# A nanobody against the strand and helix of an N-acetyltransferase

How does a single loop recognize a surface that is charged, greasy and lined with bare backbone all at once? This site on an N-acetyltransferase from Ignavibacteria posed that problem. A lysine-rich stretch of chain offered backbone hydrogen bonds, while the helix beside it mixed a tyrosine with glutamates. Any group buried here had to repay the cost of shedding its water.

Every structure below was modelled, and every gain, loss or tie was a calculated estimate, with nothing measured.

The target, possibly one domain of the full protein: MEQKVKKEEKRFVIYTKEKEVYVEFQMRDETMDLDHTYTHPELRGKGLAALVVRAALEYAKENKFKVIPTCSYVRSFINKNEEYKTMVV

The starting nanobody: QVQLQESGGGLVQPGGSLRLSCAASGSISRLYEMGWYRQTPGNQRELVATITSGGSTKYADSLKGRFTISRENAENTVYLQMNSLKPEDTAIYYCKYSYDFSPFLEVEYWGQGTQVTVSS

Co-folded model of the target and the binder:
Amino acid sequence: MEQKVKKEEKRFVIYTKEKEVYVEFQMRDETMDLDHTYTHPELRGKGLAALVVRAALEYAKENKFKVIPTCSYVRSFINKNEEYKTMVV
Amino acid sequence: QVQLQESGGGLVQPGGSLRLSCAASGSISRLYEMGWYRQTPGNQRELVATITSGGSTKYADSLKGRFTISRENAENTVYLQMNSLKPEDTAIYYCKYSYDFSPFLEVEYWGQGTQVTVSS
């Protein structure tokens, strides 16, 4: 069963049982700064943070945005998923 | 980018009717869902009704028969007809527009809200 990410105004989020996993972002022109991640303690260890970060990066790629991986989790994710390195400013 | 403009709220007596309007503008997807949610202070937003670009509707069970959602194809505008209004319908009503960016990502936009007050 695939979890569906929602893009809100300032974050990409998965809700389950009223608990959240998300990555927040700010736009600076055509650059997306991914600056904070959060995983509810009960949702840890399920790979959900990776899903929200991947959704954010795919959204940025399709819209031709550059990315600033301010959040350390996002930086680590990109290091492990090198296809996104060309988007990093 | 999509902007949503709600209108049509206001003060009405119990048993009265109101019609809310929400116009979407900007880069509108061919396949989308629009709808209405409502919220009282200190509570979560709750579903009222949705309609897809293809015309499929969904309603909160408690509101069936009193509220009707419809859309104007050429204008990307949805309407909520609210009949037989009760004091418990008092809330801020928010328009929502959403579309699937991919099978794994939905993009949402929300309006600023319009107040509906039902009081004698």

Residues are numbered sequentially along each chain, without an antibody numbering scheme.

The starting nanobody bound through its CDR3 loop in the model. Phe104, Glu106 and Glu108 made backbone hydrogen bonds along the target's strand at Val5 and Lys7. Asp100 formed a salt bridge with the target's Lys4, Phe101 rested on the helix, and Leu105 reached both strand and helix. A script chose the mutations, and each design was built on and compared with the best design so far.

## Design 1: Phe101Arg

Phe101Arg was predicted to bind much more weakly. The phenylalanine had lain against the target's helix at Tyr59 and Glu62. Arginine still touched Tyr59 and formed a salt bridge with Glu62, while the binder's Leu105 lost contact with the target's Lys6. An exposed ion pair competes with water, and this one probably could not make up for the missing ring.

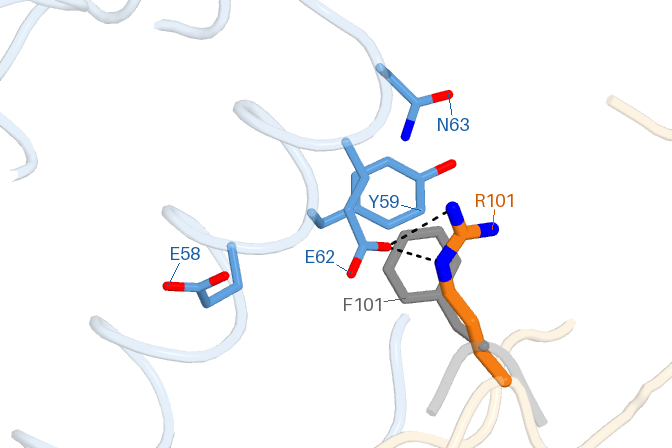
Phe101Arg beside the target's Tyr59 and Glu62, with the old side chain gray, the new one orange and target residues blue. In every panel, a dashed line is a polar contact in that particular model; the text follows the consensus of the predictions, so the two can differ.

## Design 2: Leu105Trp and Glu106Met

Together, Leu105Trp and Glu106Met were expected to hurt badly. Leucine had touched the target's Val5, Lys6, Lys7, Phe12 and Tyr59, but tryptophan reached only Phe12 and Tyr59. Met106 kept the backbone bonds and leaned on the target's Lys4 and Lys6. The whole pose shifted, bringing the binder's Phe104 onto the helix and pulling Phe101 off it. The indole may have been too bulky, though neither mutation was tried alone.

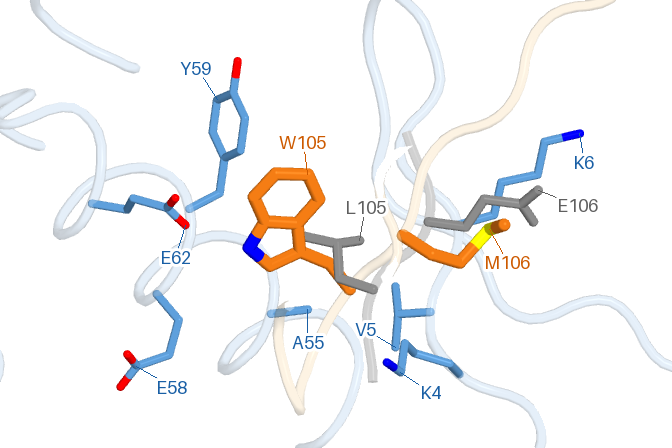
Leu105Trp and Glu106Met near the target's Lys4, Val5, Lys6 and Tyr59.

## Design 3: Phe101Met

With Phe101Met, the nanobody was predicted to bind more weakly. Methionine touched the target's Tyr59 and Glu62 just as phenylalanine had, but the binder's Leu105 slipped away from the target's Lys6 and Lys7. A flexible chain perhaps braced the loop less well than a flat ring.

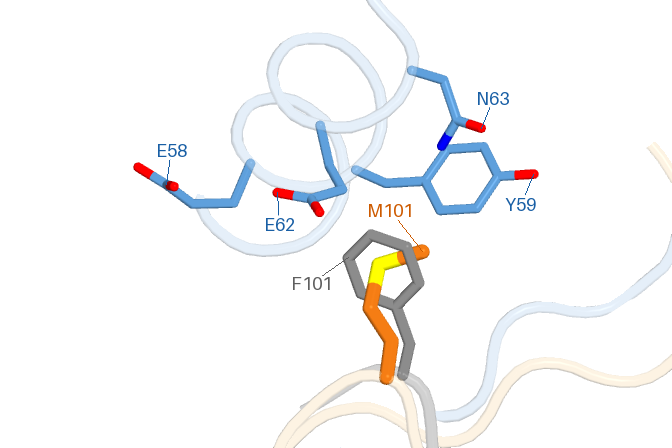
Phe101Met next to the target's Tyr59 and Glu62.

## Design 4: Phe101Tyr, Phe104Met, Leu105Glu and Glu108Leu

The combination of Phe101Tyr, Phe104Met, Leu105Glu and Glu108Leu was predicted to bind far more weakly. The model could not place the binder reliably, so no new contacts could be read. Leu105Glu was a plausible culprit, since it put a carboxylate where leucine had nestled against the target's Val5 and Phe12. The starting nanobody remained the best design so far.

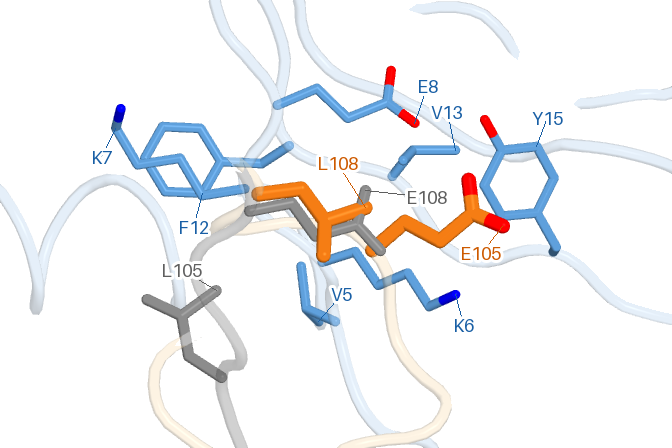
Leu105Glu and Glu108Leu laid onto the earlier design's pose, beside the target's Val5 to Glu8 and Phe12.

## Design 5: Leu31Lys, Asp100Glu, Phe101Tyr and Glu108Val

Leu31Lys, Asp100Glu, Phe101Tyr and Glu108Val were collectively expected to help, and all were carried forward. Tyr101 kept the ring against the target's Tyr59 and Glu62 and added hydrogen bonds to Glu62 and Asn63. Val108 kept the backbone bond to the target's Lys7 and removed a negative charge near its Glu8. It gave up a salt bridge to the target's Lys6, but the binder's Glu106 took over that pairing.

Glu100 preserved the salt bridge to the target's Lys4, and position 31, in CDR1, made no lasting contact before or after. The new hydrogen bonds and reduced repulsion were both reasonable explanations, but the credit could not be divided.

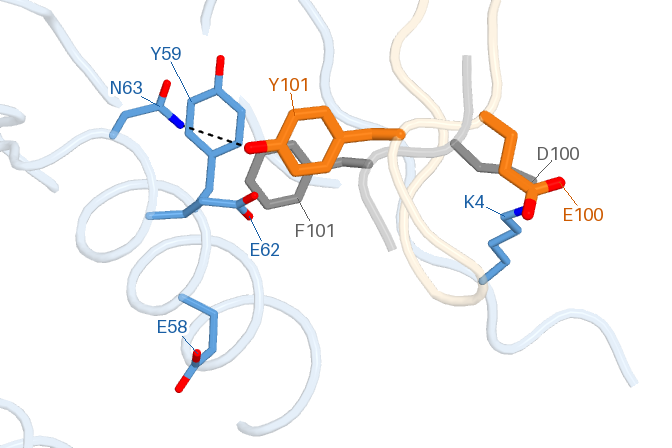
Phe101Tyr and Asp100Glu with the target's Lys4, Tyr59, Glu62 and Asn63.

## Design 6: Tyr101Thr, Ser102Asp, Leu105Tyr and Val108Pro

Much weaker binding was predicted for Tyr101Thr, Ser102Asp, Leu105Tyr and Val108Pro, and no dependable pose emerged. Threonine removed the ring that had met the target's helix, and tyrosine crowded a spot that leucine had filled. Proline, which lacks a backbone NH, could also have disrupted pairing with the target's Lys7. Any of these might have been enough.

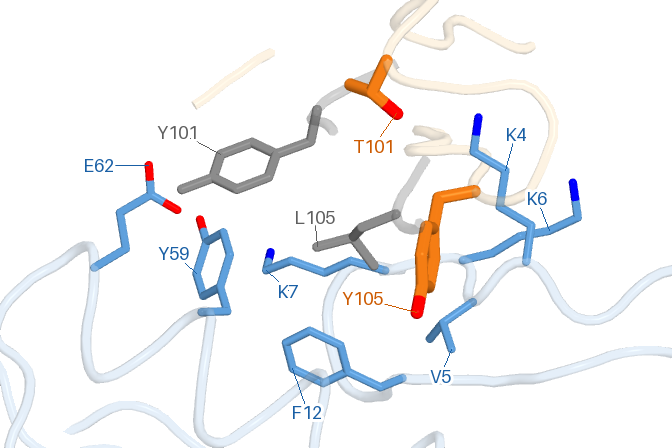
Leu105Tyr and Tyr101Thr overlaid on the earlier design's pose, near the target's Val5, Phe12, Tyr59 and Glu62.

## Design 7: Glu100Asp and Tyr101Gly

Glu100Asp with Tyr101Gly was expected to hurt severely, leaving the binder's position uncertain. Aspartate at 100 had already reached the target's Lys4 in the starting design, so suspicion fell on the glycine. It left no side chain to meet the target's Tyr59, Glu62 and Asn63, and probably loosened the loop.

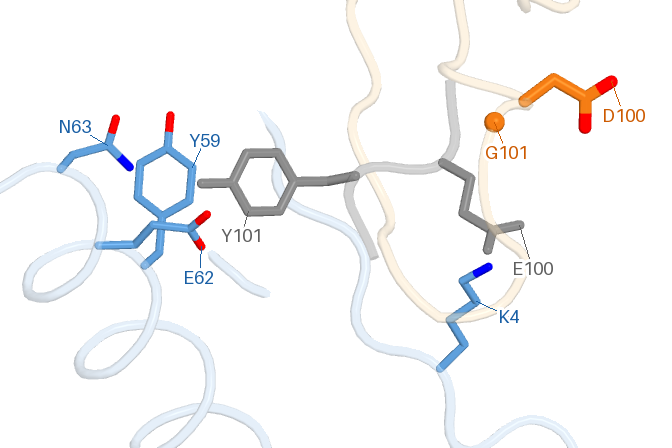
Tyr101Gly and Glu100Asp placed on the earlier design's pose, with the target's Lys4, Tyr59, Glu62 and Asn63.

## Design 8: Tyr101Asp and Pro103Phe

The design carrying Tyr101Asp and Pro103Phe was predicted to bind far more weakly and had no trustworthy pose. Aspartate replaced the ring with a negative charge where the target's Glu62 could repel it. Pro103 had only grazed the target's Lys4, though replacing it might have changed the loop's shape.

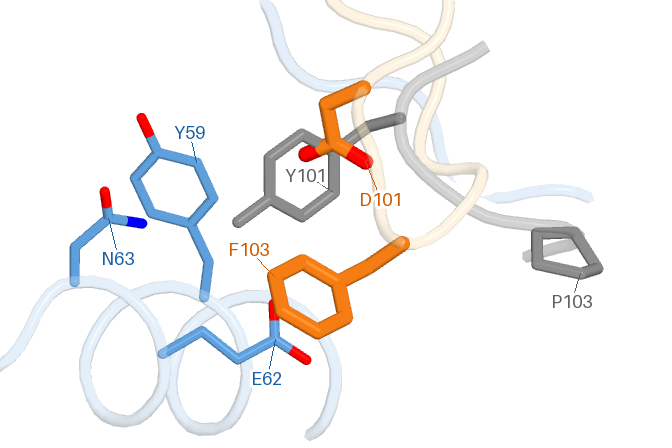
Tyr101Asp and Pro103Phe with the target's Tyr59, Glu62 and Asn63.

## Design 9: Val107Ile

Val107Ile was predicted to bind more tightly and became the best design so far. Like valine, isoleucine lay against the target's Lys7, and the binder's neighboring Val108 gained contact with the target's Glu8. Both residues are branched at the beta carbon, which suits an extended backbone. The extra carbon may have fitted more snugly along the lysine's hydrocarbon stem.

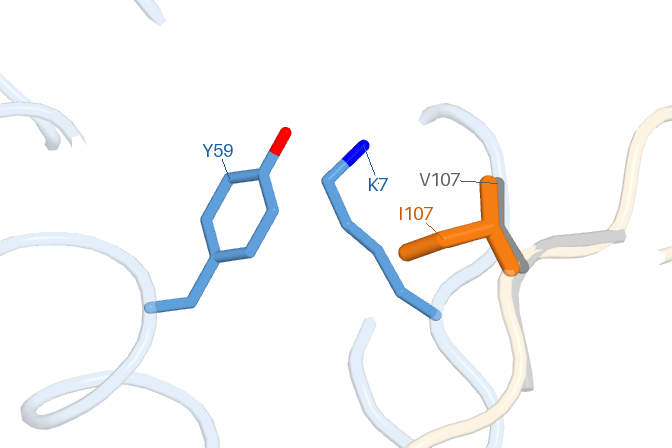
Val107Ile beside the target's Lys7 and Tyr59.

## Design 10: Glu100Asp and Leu105Phe

A large loss of binding was predicted for Glu100Asp and Leu105Phe. Asp100 kept the salt bridge to the target's Lys4. Phe105 retained most of leucine's neighbors, exchanging the target's Lys6 for Ala55, and the binder's Phe104 gained contacts on the helix. However, Phe104 lost its backbone bond to the target's Val5, and Tyr101 lost its hydrogen bond to the target's Glu62. The larger ring at 105 probably nudged the loop out of place.

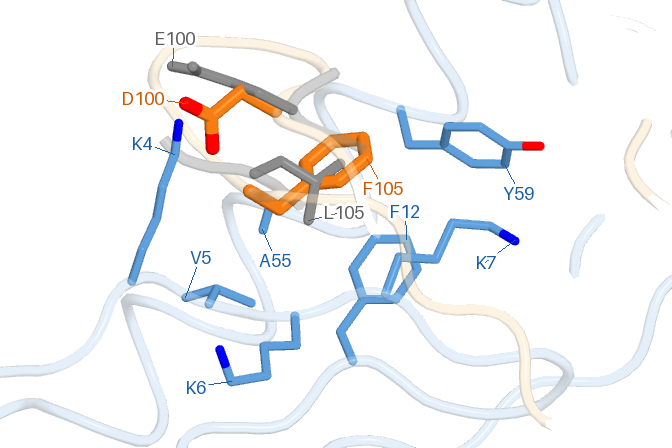
Leu105Phe and Glu100Asp among the target's Lys4, Val5, Phe12, Ala55 and Tyr59.

## Design 11: Glu100Val, Pro103Leu, Leu105Phe and Val108Arg

Glu100Val, Pro103Leu, Leu105Phe and Val108Arg were expected to hurt greatly, and the model settled on no clear pose. Valine could not replace the salt bridge to the target's Lys4, while arginine brought positive charge toward its Lys6. With the ring at 105 present again and the proline gone, no single cause stood out.

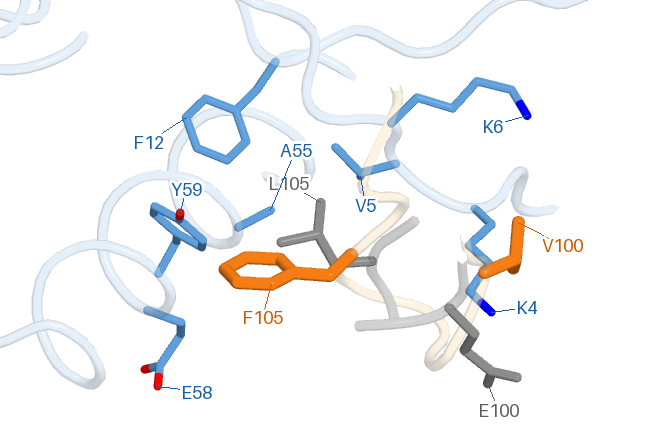
Leu105Phe and Glu100Val superimposed on the earlier design's pose, near the target's Lys4, Val5, Phe12 and Tyr59.

## Design 12: Phe104Trp and Glu106Asp

Tighter binding was predicted for Phe104Trp with Glu106Asp, and both were kept. Trp104 gave up phenylalanine's backbone bond to the target's Val5 but settled against Ala55 and Glu58 on the helix, where alanine's small side chain plausibly left room for an indole. Asp106 held the backbone bonds to the target's Val5 and Lys7 and formed salt bridges with both Lys4 and Lys6, whereas glutamate had paired only with Lys6. The binder's Lys96 also no longer sat close to the target's like-charged Lys6.

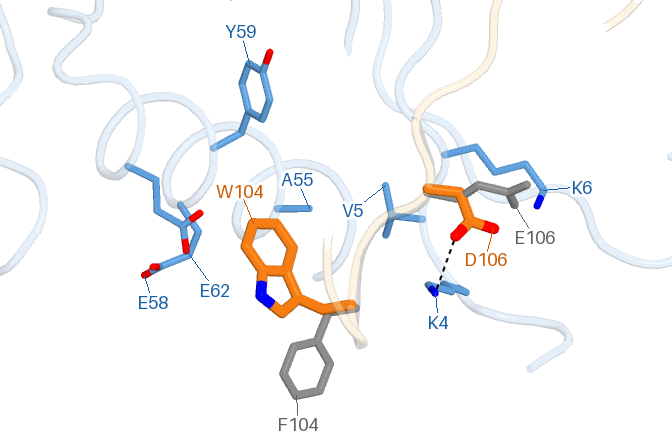
Glu106Asp and Phe104Trp with the target's Lys4, Lys6, Ala55 and Glu58.

## Design 13: Trp104Phe and Val108Glu

Restoring the starting residues through Trp104Phe and Val108Glu was expected to hurt. Phe104 recovered the backbone bond to the target's Val5 but lost the contacts with Ala55 and Glu58. Glu108 returned a negative charge to the vicinity of the target's Glu8, and the binder's framework Trp110 lost its hydrogen bond to that residue. Reduced helix contact, repulsion or both could have been responsible.

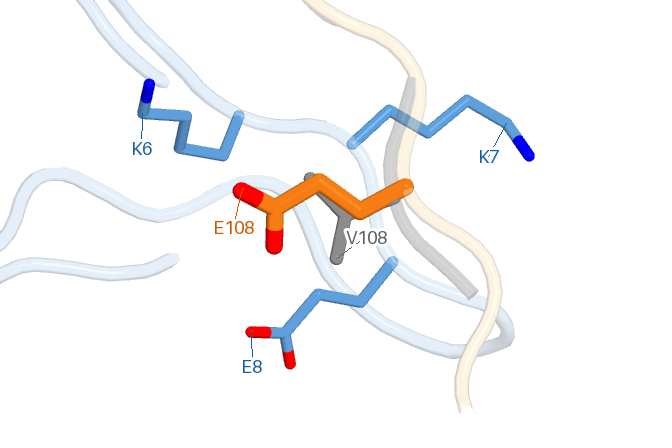
Val108Glu alongside the target's Lys6, Lys7 and Glu8.

## Design 14: Ser102Thr and Asp106Glu

The pair Ser102Thr and Asp106Glu was predicted to bind more weakly. Ser102 had made a hydrogen bond involving backbone with the target's Lys4, which threonine merely brushed. Glu106 kept the salt bridge to the target's Lys6 but lost the one to Lys4, and the binder's Lys96 again approached the target's Lys6. Although Trp104 gained a backbone bond to the target's Val5, the looser hold on Lys4 seemed to matter more.

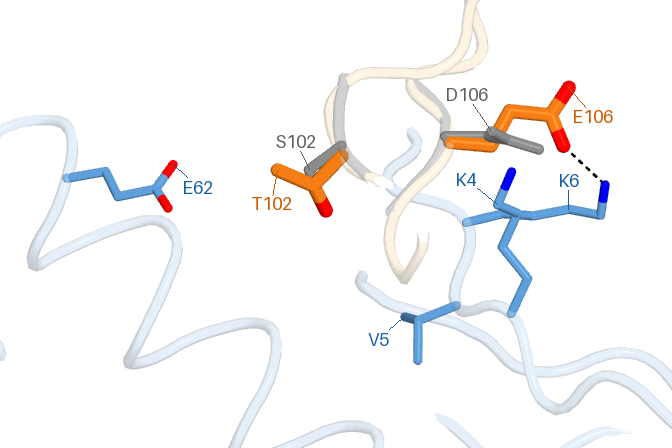
Asp106Glu and Ser102Thr near the target's Lys4, Lys6 and Glu62.

## Design 15: Pro103Asp

Pro103Asp was expected to make little difference and was not kept. Proline and aspartate both only skimmed the target's Lys4, and the new charge formed no salt bridge. Simply being near a lysine was apparently not enough to help.

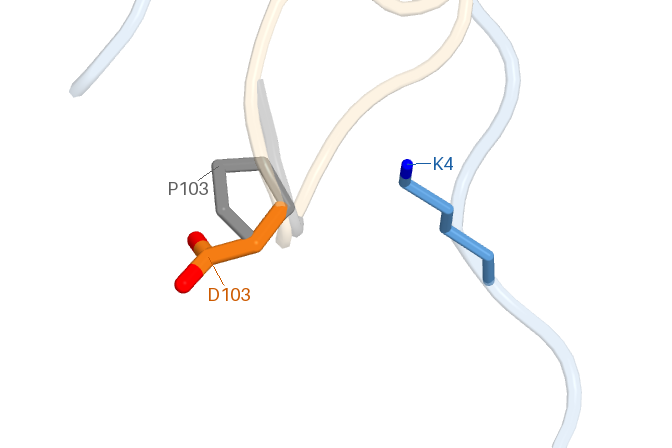
Pro103Asp close to the target's Lys4.

## Design 16: Tyr101Asp, Pro103Asn, Asp106Asn and Ile107Val

With Tyr101Asp, Pro103Asn, Asp106Asn and Ile107Val, predicted binding fell sharply and the pose became unreliable. Asp101 again put an acid in place of the ring near the target's Glu62. Asn106 lacked the charge that had paired with the target's Lys4 and Lys6, and Val107 undid an earlier gain. These losses may have compounded.

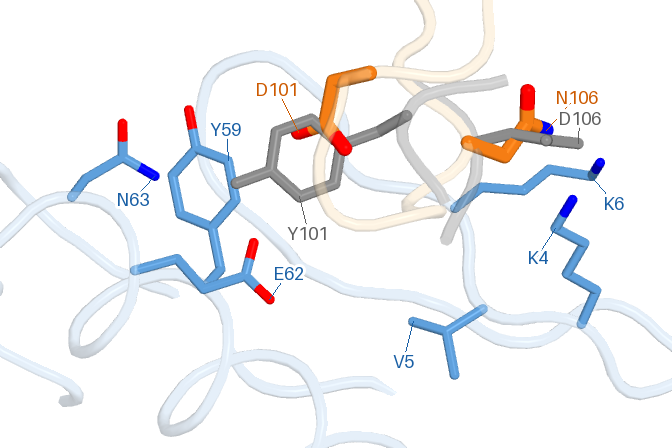
Asp106Asn and Tyr101Asp laid onto the earlier design's pose, with the target's Lys4, Lys6, Tyr59 and Glu62.

## Design 17: Trp104Leu, Asp106Asn, Ile107Gly and Val108Leu

Trp104Leu, Asp106Asn, Ile107Gly and Val108Leu were predicted to weaken binding greatly, with no convincing placement on the target. Leu104 offered less surface to the target's helix, and Asn106 could not form salt bridges. Gly107 removed the side chain that had covered the target's Lys7 and probably made the paired strand floppier. Their separate effects remained unknown.

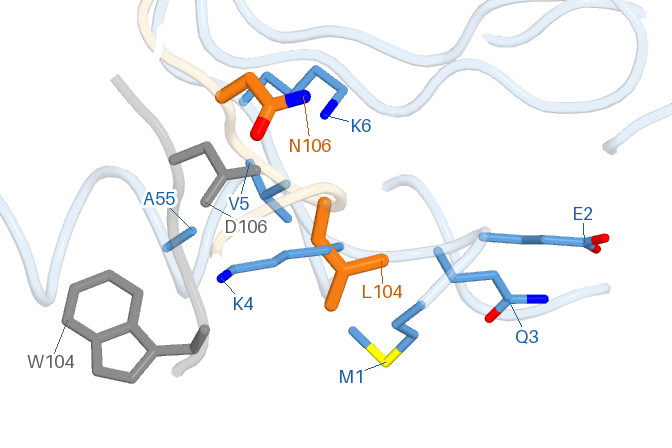
Asp106Asn and Trp104Leu overlaid on the earlier design's pose, near the target's Lys4, Val5, Lys6 and Ala55.

## The best design overall

Design 12 was the best overall, with a confidently modelled interface and much tighter predicted binding than the start. It carried Leu31Lys, Asp100Glu, Phe101Tyr, Phe104Trp, Glu106Asp, Val107Ile and Glu108Val. Beyond CDR3, its framework Gln44 and Trp110 formed hydrogen bonds with the target's Glu18 and Glu8, respectively.

Its sequence: QVQLQESGGGLVQPGGSLRLSCAASGSISRKYEMGWYRQTPGNQRELVATITSGGSTKYADSLKGRFTISRENAENTVYLQMNSLKPEDTAIYYCKYSYEYSPWLDIVYWGQGTQVTVSS

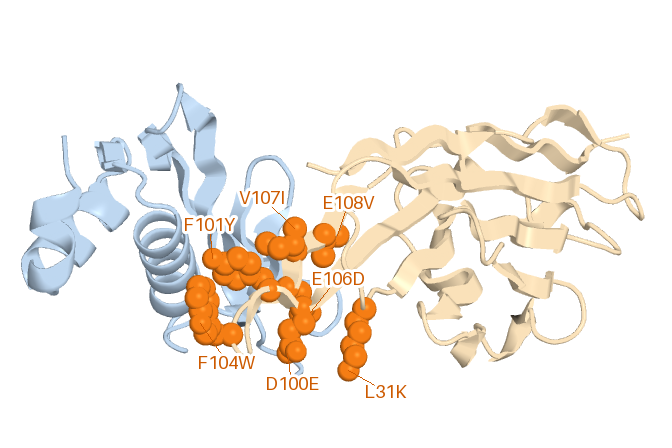
The final complex, with the target pale blue, the binder pale orange and side chains that differ from the start shown as orange spheres.

## What this target wants

The predictions favored a CDR3 that paired its backbone with the target's Val5 and Lys7 while setting aromatic rings against the helix. On the binder, that meant tyrosine at 101 for the target's Tyr59, Glu62 and Asn63, and tryptophan at 104 for its Ala55 and Glu58. Between strand and helix, they favored leucine at 105. Every design with a ring or a charge there fared much worse, although each also carried other mutations.

Along the lysine-rich stretch, the favored binder residues were an acid at 100 for the target's Lys4, serine at 102, and aspartate at 106 to reach both Lys4 and Lys6. Isoleucine at 107 and an uncharged valine at 108 completed the strand, while 103 tolerated proline or aspartate. The predictions argued against losing the ring at 101, crowding 105, placing an acid beside the target's Glu8, or putting glycine or proline in the paired strand.